Student: The target is a cation diffusion facilitator family transporter from Rhodospirillales, possibly just one domain of it.

Target sequence: MRSLGVLMDRELPDSERKRVREVVLSHPEARGLHDLRTRSTGTGEHIEFHLELDPDLTLARAHDITDDIEQHLRAAFPTAEFTIHQEPAGLEDERLDHRLRR

Starting nanobody, numbered sequentially: QVQLVESGGGLVQAGGSLRLSCAASGYTDSIVAMGWFRQAPGKEREGVAAMWLLYDYTLYADSVKGRFTISRDKGKNTVYLQMDSLKPEDTATYYCAAEVIDDSDGKSVQWGQGTQVTVSS

Folding the sequences together gives this model.
């Protein structure tokens, strides 16, 4: 008997969710990530999150950063669709790239 | 928790070379970048070089470009700083740093103990 579980979307396994976080947060200019939502679909995955970026970025630069991240995500999850919400981050002096540029 | 151990510091004459190593151990899956900072007496700690491991980006301080090279062992959590054409102003304690993903999906920096580099004139 096929259960209701087959008919309902499921979150990806914890290991795959961890991999999403690793790809996103490995980008030098990604400040953080929140509200990661994942689901398995009939043909692949849907991956949605809020990407925290420097509030002083130009729109063009924020777009380039997000495209770079999405390209790496597509390599890791070739059948997935991505919805990425850009959001301003608070200032953090703990990041390696931030410390080097100052 | 990540532990960083630097090695390779020492005394060298101006114009000489040194190679620093930093080995990471512990919960190394959380490391997204590794790099080098330095601090001379009476000065603020300053960045020297860093590399981002997945995206393969590197960044150098302007004062060391063309003289210092950061590199890594593929498959290991060890990074190197090749320092060529050393100058007396490069004298400092050199610290390895690792940028790690924290439990709140932000990033923070873990520090090594430091290794002394002294460049005599």
């Amino acid at each position: 008997m096929r259960s209701l579980g087959v008919l309902m979307d499921r979150e990806l396994p914890d290991s795959e969710r961890k991999r999403v976080r690793e790809v996103v947060l490995s980008h030098p200019e990604a400040r953080g990530l929140h509200d990661l939502r994942t689901r398995s679909t009939g043909t692949g995955e849907h991956i949605e999150f809020h990407l925290e970026l420097d509030p002083d970025l130009t729109l063009a630069r924020a777009h380039d950063i997000t495209d770079d991240i999405e390209q790496h995500l597509r390599a890791a999850f070739p059948t997935a669709e991505f919805t990425i919400h850009q959001e301003p981050a608070g200032l953090e002096d703990e990041r390696l790239d931030h410390r080097l540029r100052r | 928790q990540v532990q960083l151990v630097e090695s390779g510091g020492g005394l060298v004459q101006a114009g000489g070379s040194l190679r620093l190593s930093c080995a990471a151990s512990g919960y190394t899956d959380s490391i997204v970048a590794m790099g080098w900072f330095r601090q001379a007496p009476g000065k603020e700690r300053e960045g020297v070089a860093a590399m981002w491991l997945l995206y393969d980006y590197t960044l150098y301080a302007d004062s060391v470009k063309g003289r210092f090279t950061i590199s890594r062992d593929k498959g290991k959590n060890t990074v190197y700083l090749q320092m060529d054409s050393l100058k007396p102003e490069d004298t400092a304690t050199y610290y390895c740093a690792a940028e790690v993903i924290d439990d709140s999906d932000g990033k923070s920096v873990q520090w090594g103990q430091g290794t002394q580099v002294t460049v005599s004139s």

Tutor: The structures and binding effects are all computed rather than measured, so they may be mistaken.

Student: The first mutant of the binder carries Tyr57Lys, Thr58Ile and Gly106Arg. Tyr57 packs on target Pro28 and hydrogen-bonds to Asp68, Thr58 has no steady partner, and Gly106 grazes Arg31. Is this a downgrade?

Tutor: No, a predicted upgrade, and it becomes the parent sequence. Lys57 keeps the Pro28 contact, though near the like charge of target Arg101, and Ile58 stays uninvolved. Arg106 forms a salt bridge with target Glu52, a plausible source of the gain.

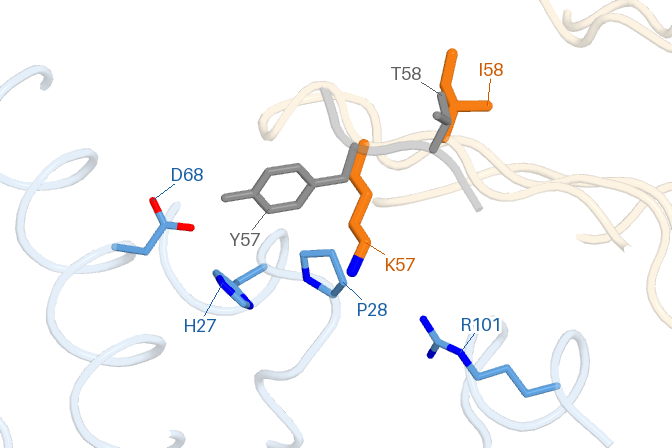
Tyr57Lys and Thr58Ile near target Pro28, Asp68 and Arg101, with old side chains gray, new ones orange and target residues blue. Here and below, any dashes link polar atoms that lie close in one sampled model; some don't hold up in repeat predictions, and the text doesn't count them.

Student: Should I prioritize Leu54Gly, Glu99Ile and Lys107Tyr? Leu54 rests on target Val23 and Ser26. Glu99 and Lys107 hydrogen-bond to the target backbone, Glu99 at Leu96 and Lys107 at Leu25, His27 and Ala30.

Tutor: No, predicted binding falls sharply and the pose shifts. Gly54 gives up its packing, Ile99 touches target Leu100 instead, and Tyr107 keeps only the Leu25 bond. A tyrosine hydroxyl probably cannot replace lysine's ammonium group, which can donate to several carbonyls at once.

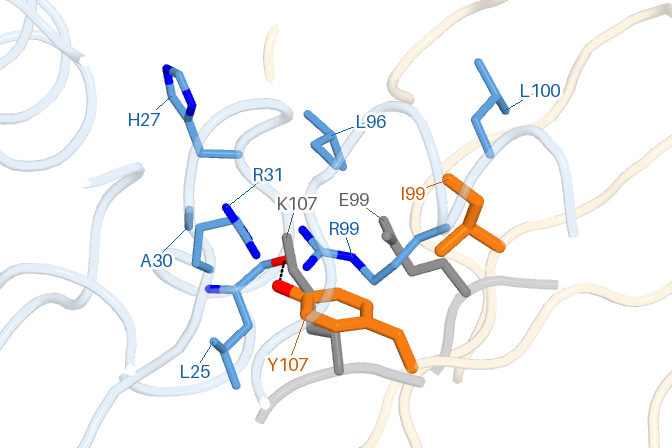
Lys107Tyr and Glu99Ile near target Leu25, His27, Ala30 and Leu96.

Student: Do Ile58Thr, Asp105Gly and Val109Ile strengthen or weaken the complex? Ile58 has no partner. Asp105 salt-bridges target Arg21 and pairs backbones with Leu33, while Val109 lies against Glu94, Arg95 and Leu96.

Tutor: They weaken it in the prediction. Ile109 adds target Arg99, but Gly105 loses the aspartate's bonds and neighbouring Arg106 loses its bridge. A loosened CDR3 loop may be responsible.

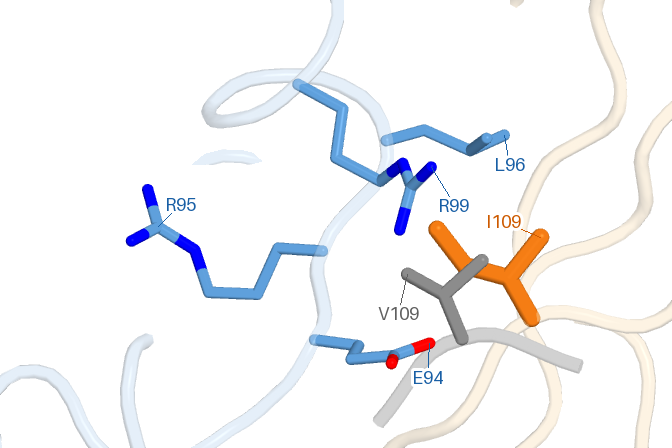
Val109Ile beside target Glu94, Arg95, Leu96 and Arg99.

Student: Is binding preserved, improved or reduced with Val32Ile, Tyr55Asp, Leu59Tyr and Asp105Arg? Val32 touches target Ser26, Leu59 touches Leu100, and Asp105 pairs with Arg21. Tyr55 bonds to the Val23 backbone amid Ser26, His27, Pro28, Asp68 and His72.

Tutor: Greatly reduced in the model, with no reliable placement. Charge repulsion could contribute, since Asp55 would face target Asp68 and Arg105 would face Arg21.

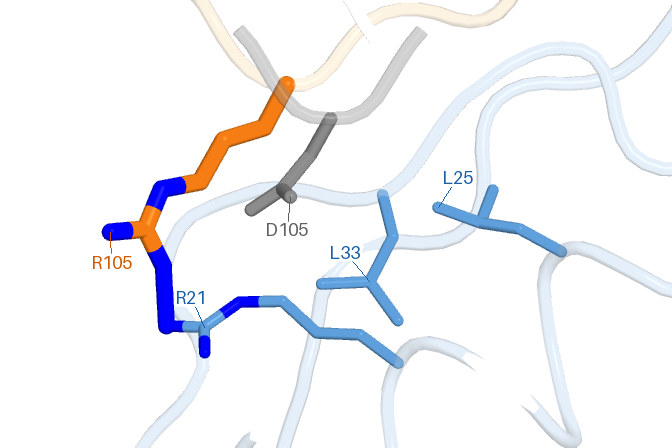
Asp105Arg with target Arg21, Leu25 and Leu33.

Student: How does the mutant with Glu99Val, Ile101Tyr and Val109Phe fare? Glu99 and Val109 both meet target Arg95 and Leu96, and Ile101 sits on Glu22 and Leu25.

Tutor: It is predicted to fare much worse. Val99 and Phe109 find no steady partner, Tyr101 keeps only Leu25, and Asp105 loses its backbone pairing. The rings may be too bulky, and valine lacks glutamate's hydrogen-bonding group.

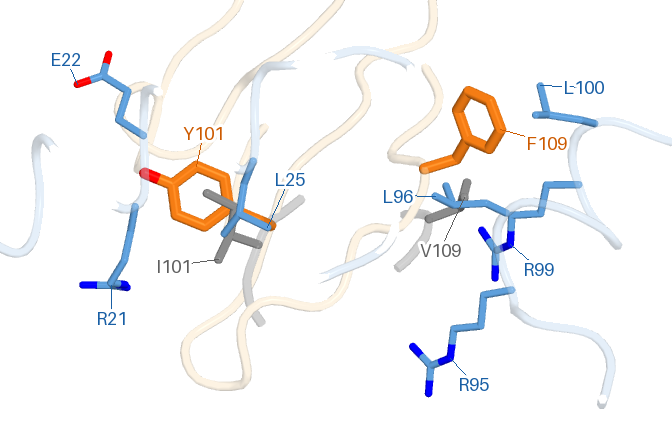
Ile101Tyr and Val109Phe near target Glu22, Leu25, Arg95 and Leu96.

Student: Are Ala33Gly, Ser108Glu and Val109Ile an improvement? Ala33 brushes target Leu96, Ser108 brushes Glu94, and Val109 packs along Glu94 to Leu96.

Tutor: No, the prediction is roughly equal, so the parent sequence stays. Each new residue keeps the same partners, which suggests these positions tolerate modest changes.

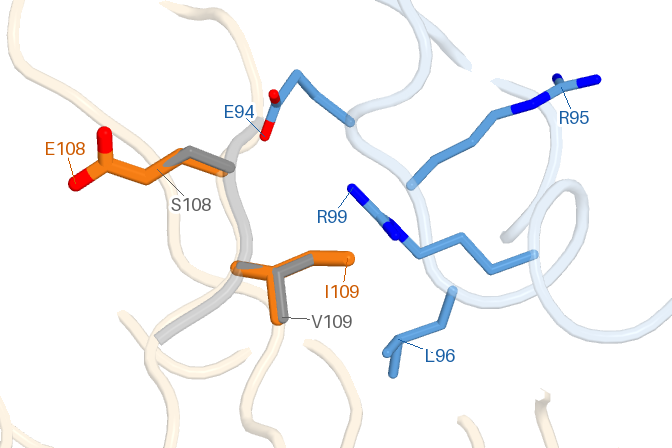
Val109Ile and Ser108Glu beside target Glu94, Arg95 and Leu96.

Student: Is the mutant with Tyr55Trp, Leu59Val, Arg106Tyr and Val109Tyr a downgrade? Tyr55 bonds to target Val23, Leu59 touches Leu100, Arg106 bridges to Glu52, and Val109 lies by Arg95.

Tutor: Yes, a large predicted downgrade, with no dependable pose. Tryptophan is wider than tyrosine and lacks its hydroxyl, so it may fit poorly, but any of these mutations could matter.

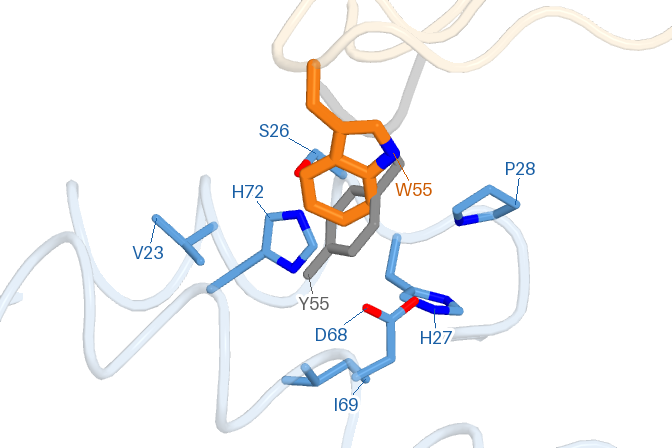
Tyr55Trp among target Val23, His27, Asp68 and His72.

Student: Should I prioritize Trp52Tyr, Leu54Arg and Arg106His? Trp52 covers target Pro28, Leu96 and Asp97, Leu54 covers Val23 and Ser26, and Arg106 pairs with Glu52.

Tutor: There is no particular reason to, as predicted binding is about unchanged. Tyr52 keeps Pro28 and bonds to the Asp97 backbone, Arg54 retains leucine's partners, and His106 hydrogen-bonds to target Glu52. Each seems to cover most of the old job.

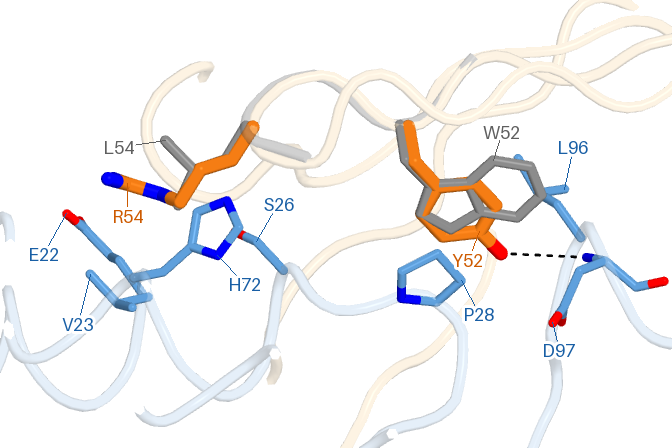
Trp52Tyr and Leu54Arg near target Val23, Ser26, Pro28 and Asp97.

Student: Do Leu54Ile, Tyr55Ser and Lys107Met strengthen or weaken the complex? Leu54 and Tyr55 both meet target Val23 and Ser26, and Lys107 bonds to the backbone from Leu25 to Ala30.

Tutor: They weaken it greatly in the model, and no trustworthy pose emerges. Serine probably cannot fill the tyrosine's space, and methionine has roughly lysine's length without its hydrogen-bond donors.

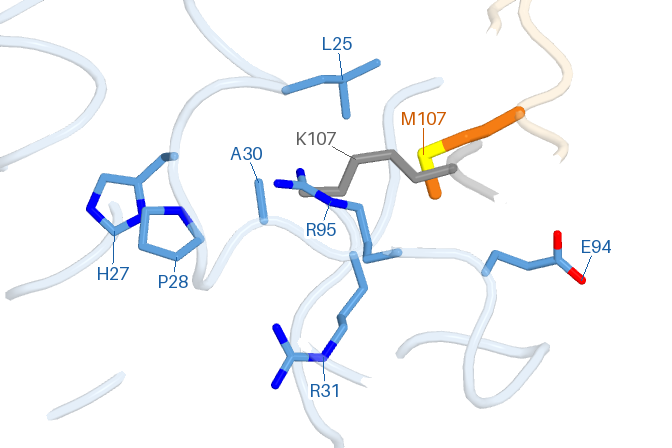
Lys107Met near target Leu25, His27 and Ala30.

Student: What happens to binding with Ala33Gly, Leu53Phe, Asp105Gly and Val109Ile? Ala33 grazes target Leu96, Leu53 has no partner, Asp105 holds Arg21 and Leu33, and Val109 lies along Glu94 to Leu96.

Tutor: It is predicted to be preserved. Gly33 and Phe53 add no contacts, and Ile109 meets target Arg95 and Arg99. The bonds of Asp105 and Arg106 disappear, while Lys57 gains a bridge to target Asp68. That exchange also occurs in the weaker mutant containing Asp105Gly, so it does not explain the difference.

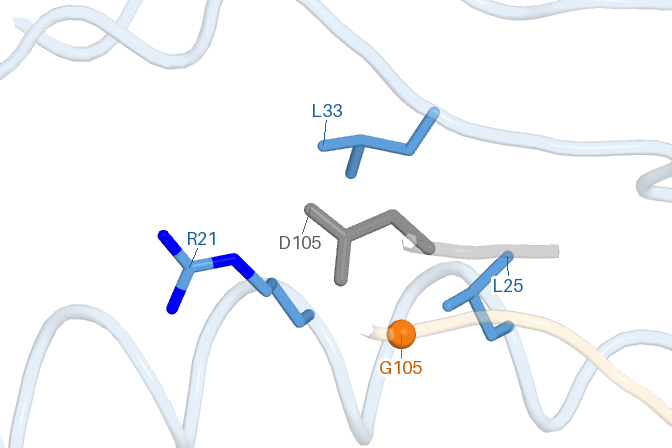
Asp105Gly with target Arg21, Leu25 and Leu33.

Student: How does the mutant with Asp56Glu, Ser108Glu and Val109Ile fare? Asp56 has no steady partner, Ser108 skims target Glu94, and Val109 packs on Glu94, Arg95 and Leu96.

Tutor: It fares better in the prediction and becomes the parent sequence. Neither glutamate holds the target, and Ile109 keeps Arg95 and Leu96, so the contacts do not explain the gain.

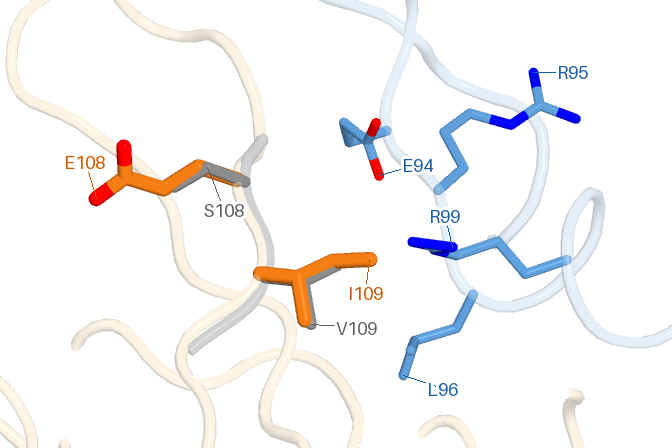
Val109Ile and Ser108Glu near target Glu94, Arg95, Leu96 and Arg99.

Student: Would Val32Tyr, Trp52Leu and Arg106Gln be an improvement? Val32 touches target Ser26, Trp52 spans Pro28, Leu96 and Asp97, and Arg106 bridges to Glu52.

Tutor: No, a long predicted step backward, with no reliable placement. Unlike the tyrosine tolerated at binder position 52, leucine offers no flat ring to target Pro28. Crowding by Tyr32 or the loss of Arg106's charge could also contribute.

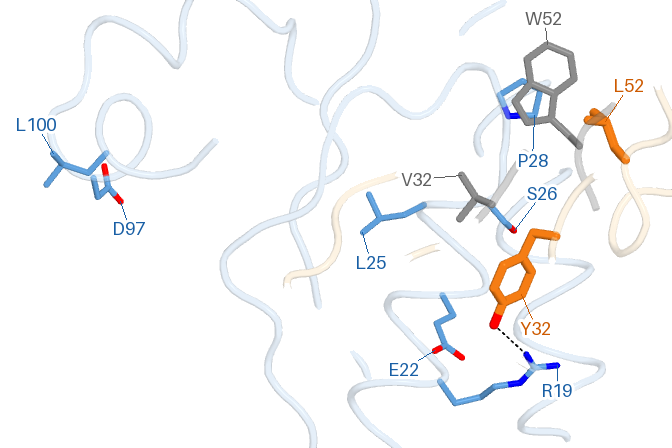
Trp52Leu and Val32Tyr near target Ser26, Pro28 and Asp97.

Student: Is the mutant with Ala50Gly, Tyr55Glu and Asp105Phe a downgrade? Ala50 touches target Leu100, Tyr55 nestles between Val23, Asp68 and His72, and Asp105 pairs with Arg21.

Tutor: Yes, a severe predicted downgrade, and the binding position is uncertain. Glu55 would trade a ring for a negative charge near target Asp68, and Phe105 cannot form a salt bridge.

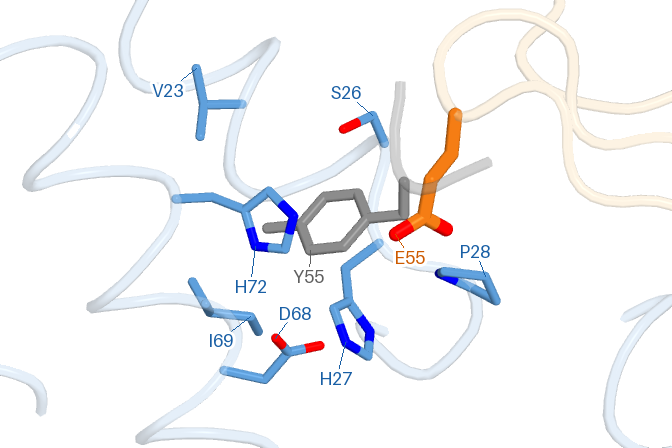
Tyr55Glu among target Val23, Ser26, Asp68 and His72.

Student: Should I prioritize Ala50Ile, Asp105Tyr and Arg106Pro? Ala50 meets target Leu100, Asp105 holds Arg21 and Leu33, and Arg106 holds Glu52.

Tutor: No, predicted binding falls steeply. Ile50 adds target Leu96 and Asp97, and Tyr105 still bonds to the Leu33 backbone, but the bridges to Arg21 and Glu52 vanish. Glycine at 105 loses those too without always costing binding, so proline's rigidity or the added bulk may matter.

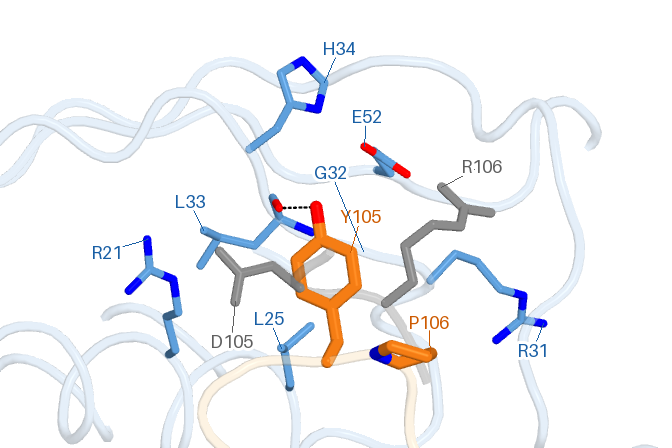
Asp105Tyr and Arg106Pro near target Arg21, Leu33 and Glu52.

Student: Do Tyr55His, Arg106Asp and Lys107Trp strengthen or weaken the complex? Tyr55 and Lys107 bond to the target backbone around Val23 to Ala30, and Arg106 pairs with Glu52.

Tutor: They are predicted to weaken it greatly, leaving no convincing pose. Histidine may not reach target Val23, Asp106 would likely repel Glu52, and tryptophan cannot reproduce lysine's bonding.

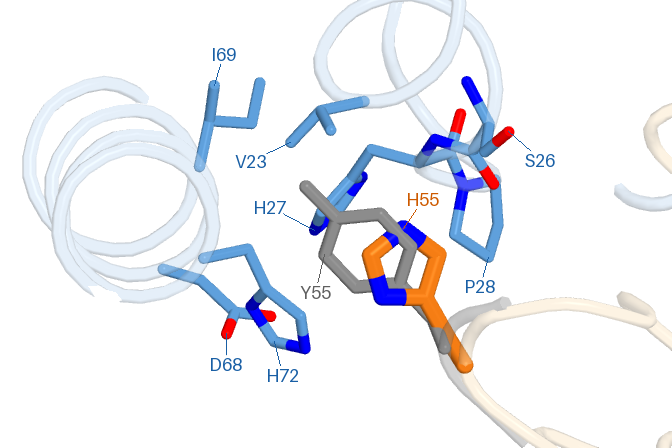
Tyr55His, overlaid on the parent's pose, with target Val23, His27, Asp68 and His72.

Student: Is binding preserved, improved or reduced with Val32Ile, Gly35Gln, Leu54Ile and Tyr55Leu? Val32, Leu54 and Tyr55 share target Ser26, Tyr55 also bonds to Val23, and Gly35 grazes Leu96.

Tutor: Sharply reduced in the model, with a shifted pose. Ile32 moves to target Leu25, Ile54 moves to Glu22, and Gln35 has no partner. Leu55 keeps only Ser26 and His72, suggesting that hydrophobic bulk alone cannot replace the tyrosine.

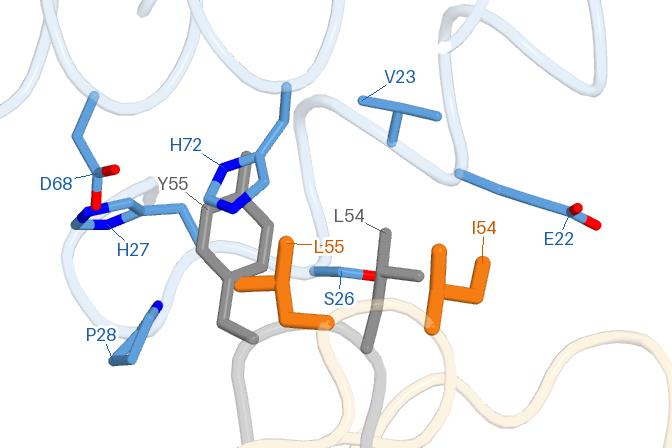
Tyr55Leu and Leu54Ile near target Glu22, Val23, Ser26 and His72.

Student: How does the mutant with Asp105Gly, Lys107Arg and Ile109Val fare? Asp105 holds target Arg21 and Leu33, Lys107 bonds to Leu25, His27 and Ala30, and Ile109 covers Arg95 and Leu96.

Tutor: It is predicted to fare far worse. Gly105 again loses its bonds, and Val109 keeps only Leu96. Arg107 swaps target His27 for Arg31 and sits against the like-charged Arg95, so keeping the positive charge may not be enough.

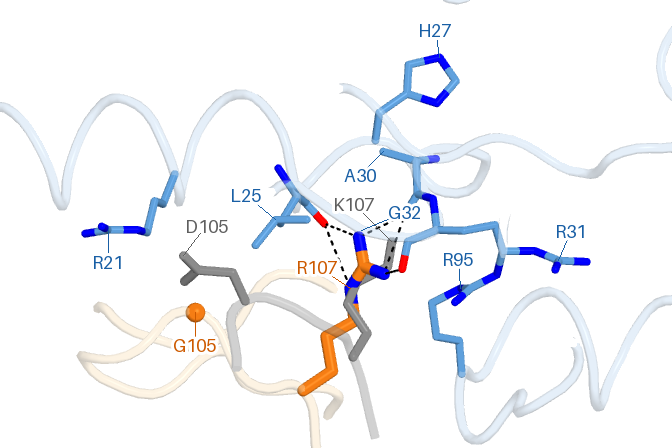
Lys107Arg and Asp105Gly near target Arg21, Leu25, Arg31 and Arg95.

Student: Are Ala50Ser, Leu54His and Leu59Phe an improvement? Ala50 touches target Leu100, Leu54 touches Val23 and Ser26, and Leu59 touches Arg101.

Tutor: No, a predicted step backward. Ser50 and Phe59 lose their partners, and His54 keeps only Ser26. Small losses of packing probably add up.

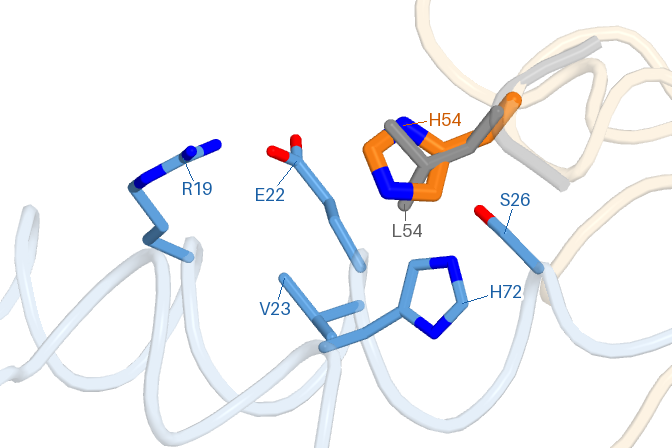
Leu54His near target Val23, Ser26 and His72.

Student: Is the mutant with Ala33Gly, Leu53Phe, Asp102Ile and Asp103Pro a downgrade? Ala33 brushes target Leu96, and the others have no steady contact.

Tutor: No, a predicted upgrade, and it becomes the parent sequence. The new residues add no contacts, but Tyr55 gains target Ile69 and Arg106 gains a bridge to Asp93. Proline and the removal of negative charge may help position CDR3, though no mutation is isolated.

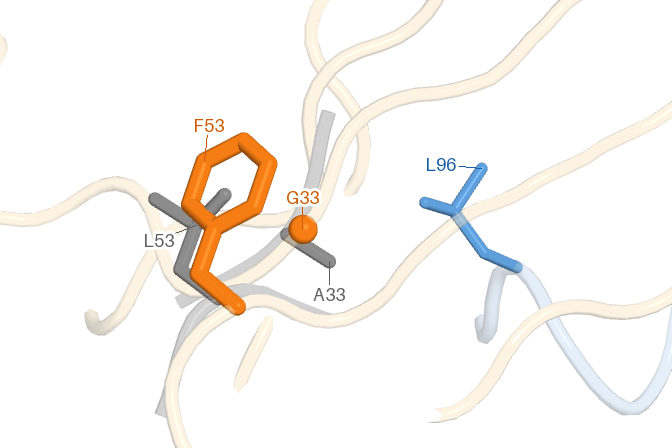
Ala33Gly and Leu53Phe, shown with target Leu96.

Student: Which design is best overall?

Tutor: This last one, predicted with a confident interface to bind far better than the start. It carries Ala33Gly, Leu53Phe, Asp56Glu, Tyr57Lys, Thr58Ile, Asp102Ile, Asp103Pro, Gly106Arg, Ser108Glu and Val109Ile.

Final sequence: QVQLVESGGGLVQAGGSLRLSCAASGYTDSIVGMGWFRQAPGKEREGVAAMWFLYEKILYADSVKGRFTISRDKGKNTVYLQMDSLKPEDTATYYCAAEVIIPSDRKEIQWGQGTQVTVSS

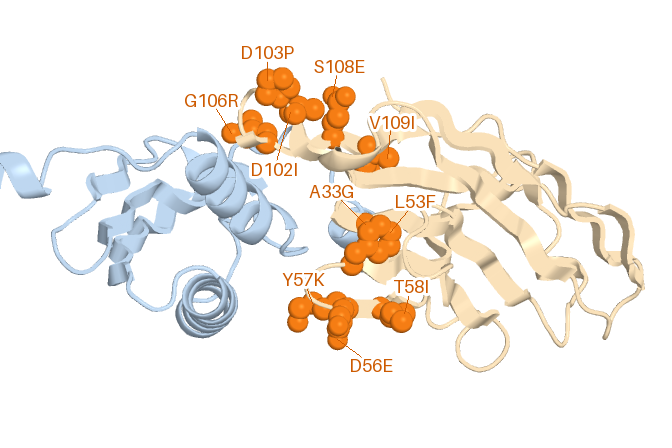
The final complex, with the target pale blue, the binder pale orange and side chains that differ from the start as orange spheres.

Student: What does this target want from a binder?

Tutor: The predictions favor Tyr55, packed among target His27, Asp68, Ile69 and His72 and bonded to Val23, and Lys107, bonded to the backbone of Leu25, His27 and Ala30. Every mutant replacing either does far worse, though always with other mutations present.

They also favor charges that complement the target: Lys57 by Asp68, Asp105 by Arg21, and Arg106 by Glu52 and Asp93. Histidine can be tolerated at 106, and Asp105 is sometimes dispensable. Position 52 suits an aromatic ring against target Pro28, and position 54 a side chain reaching both Val23 and Ser26. Phe37, Glu99 and Ile109 hold the target's Leu96 region, while Val32 and Ile101 cover Ser26 and Leu25.

The predictions argue against acids at binder positions 55 and 106, arginine at 105, and bulky rings at 32, 59, 101, 105 or 109. Positions with little direct contact remain worth exploring, since predicted gains arise there too.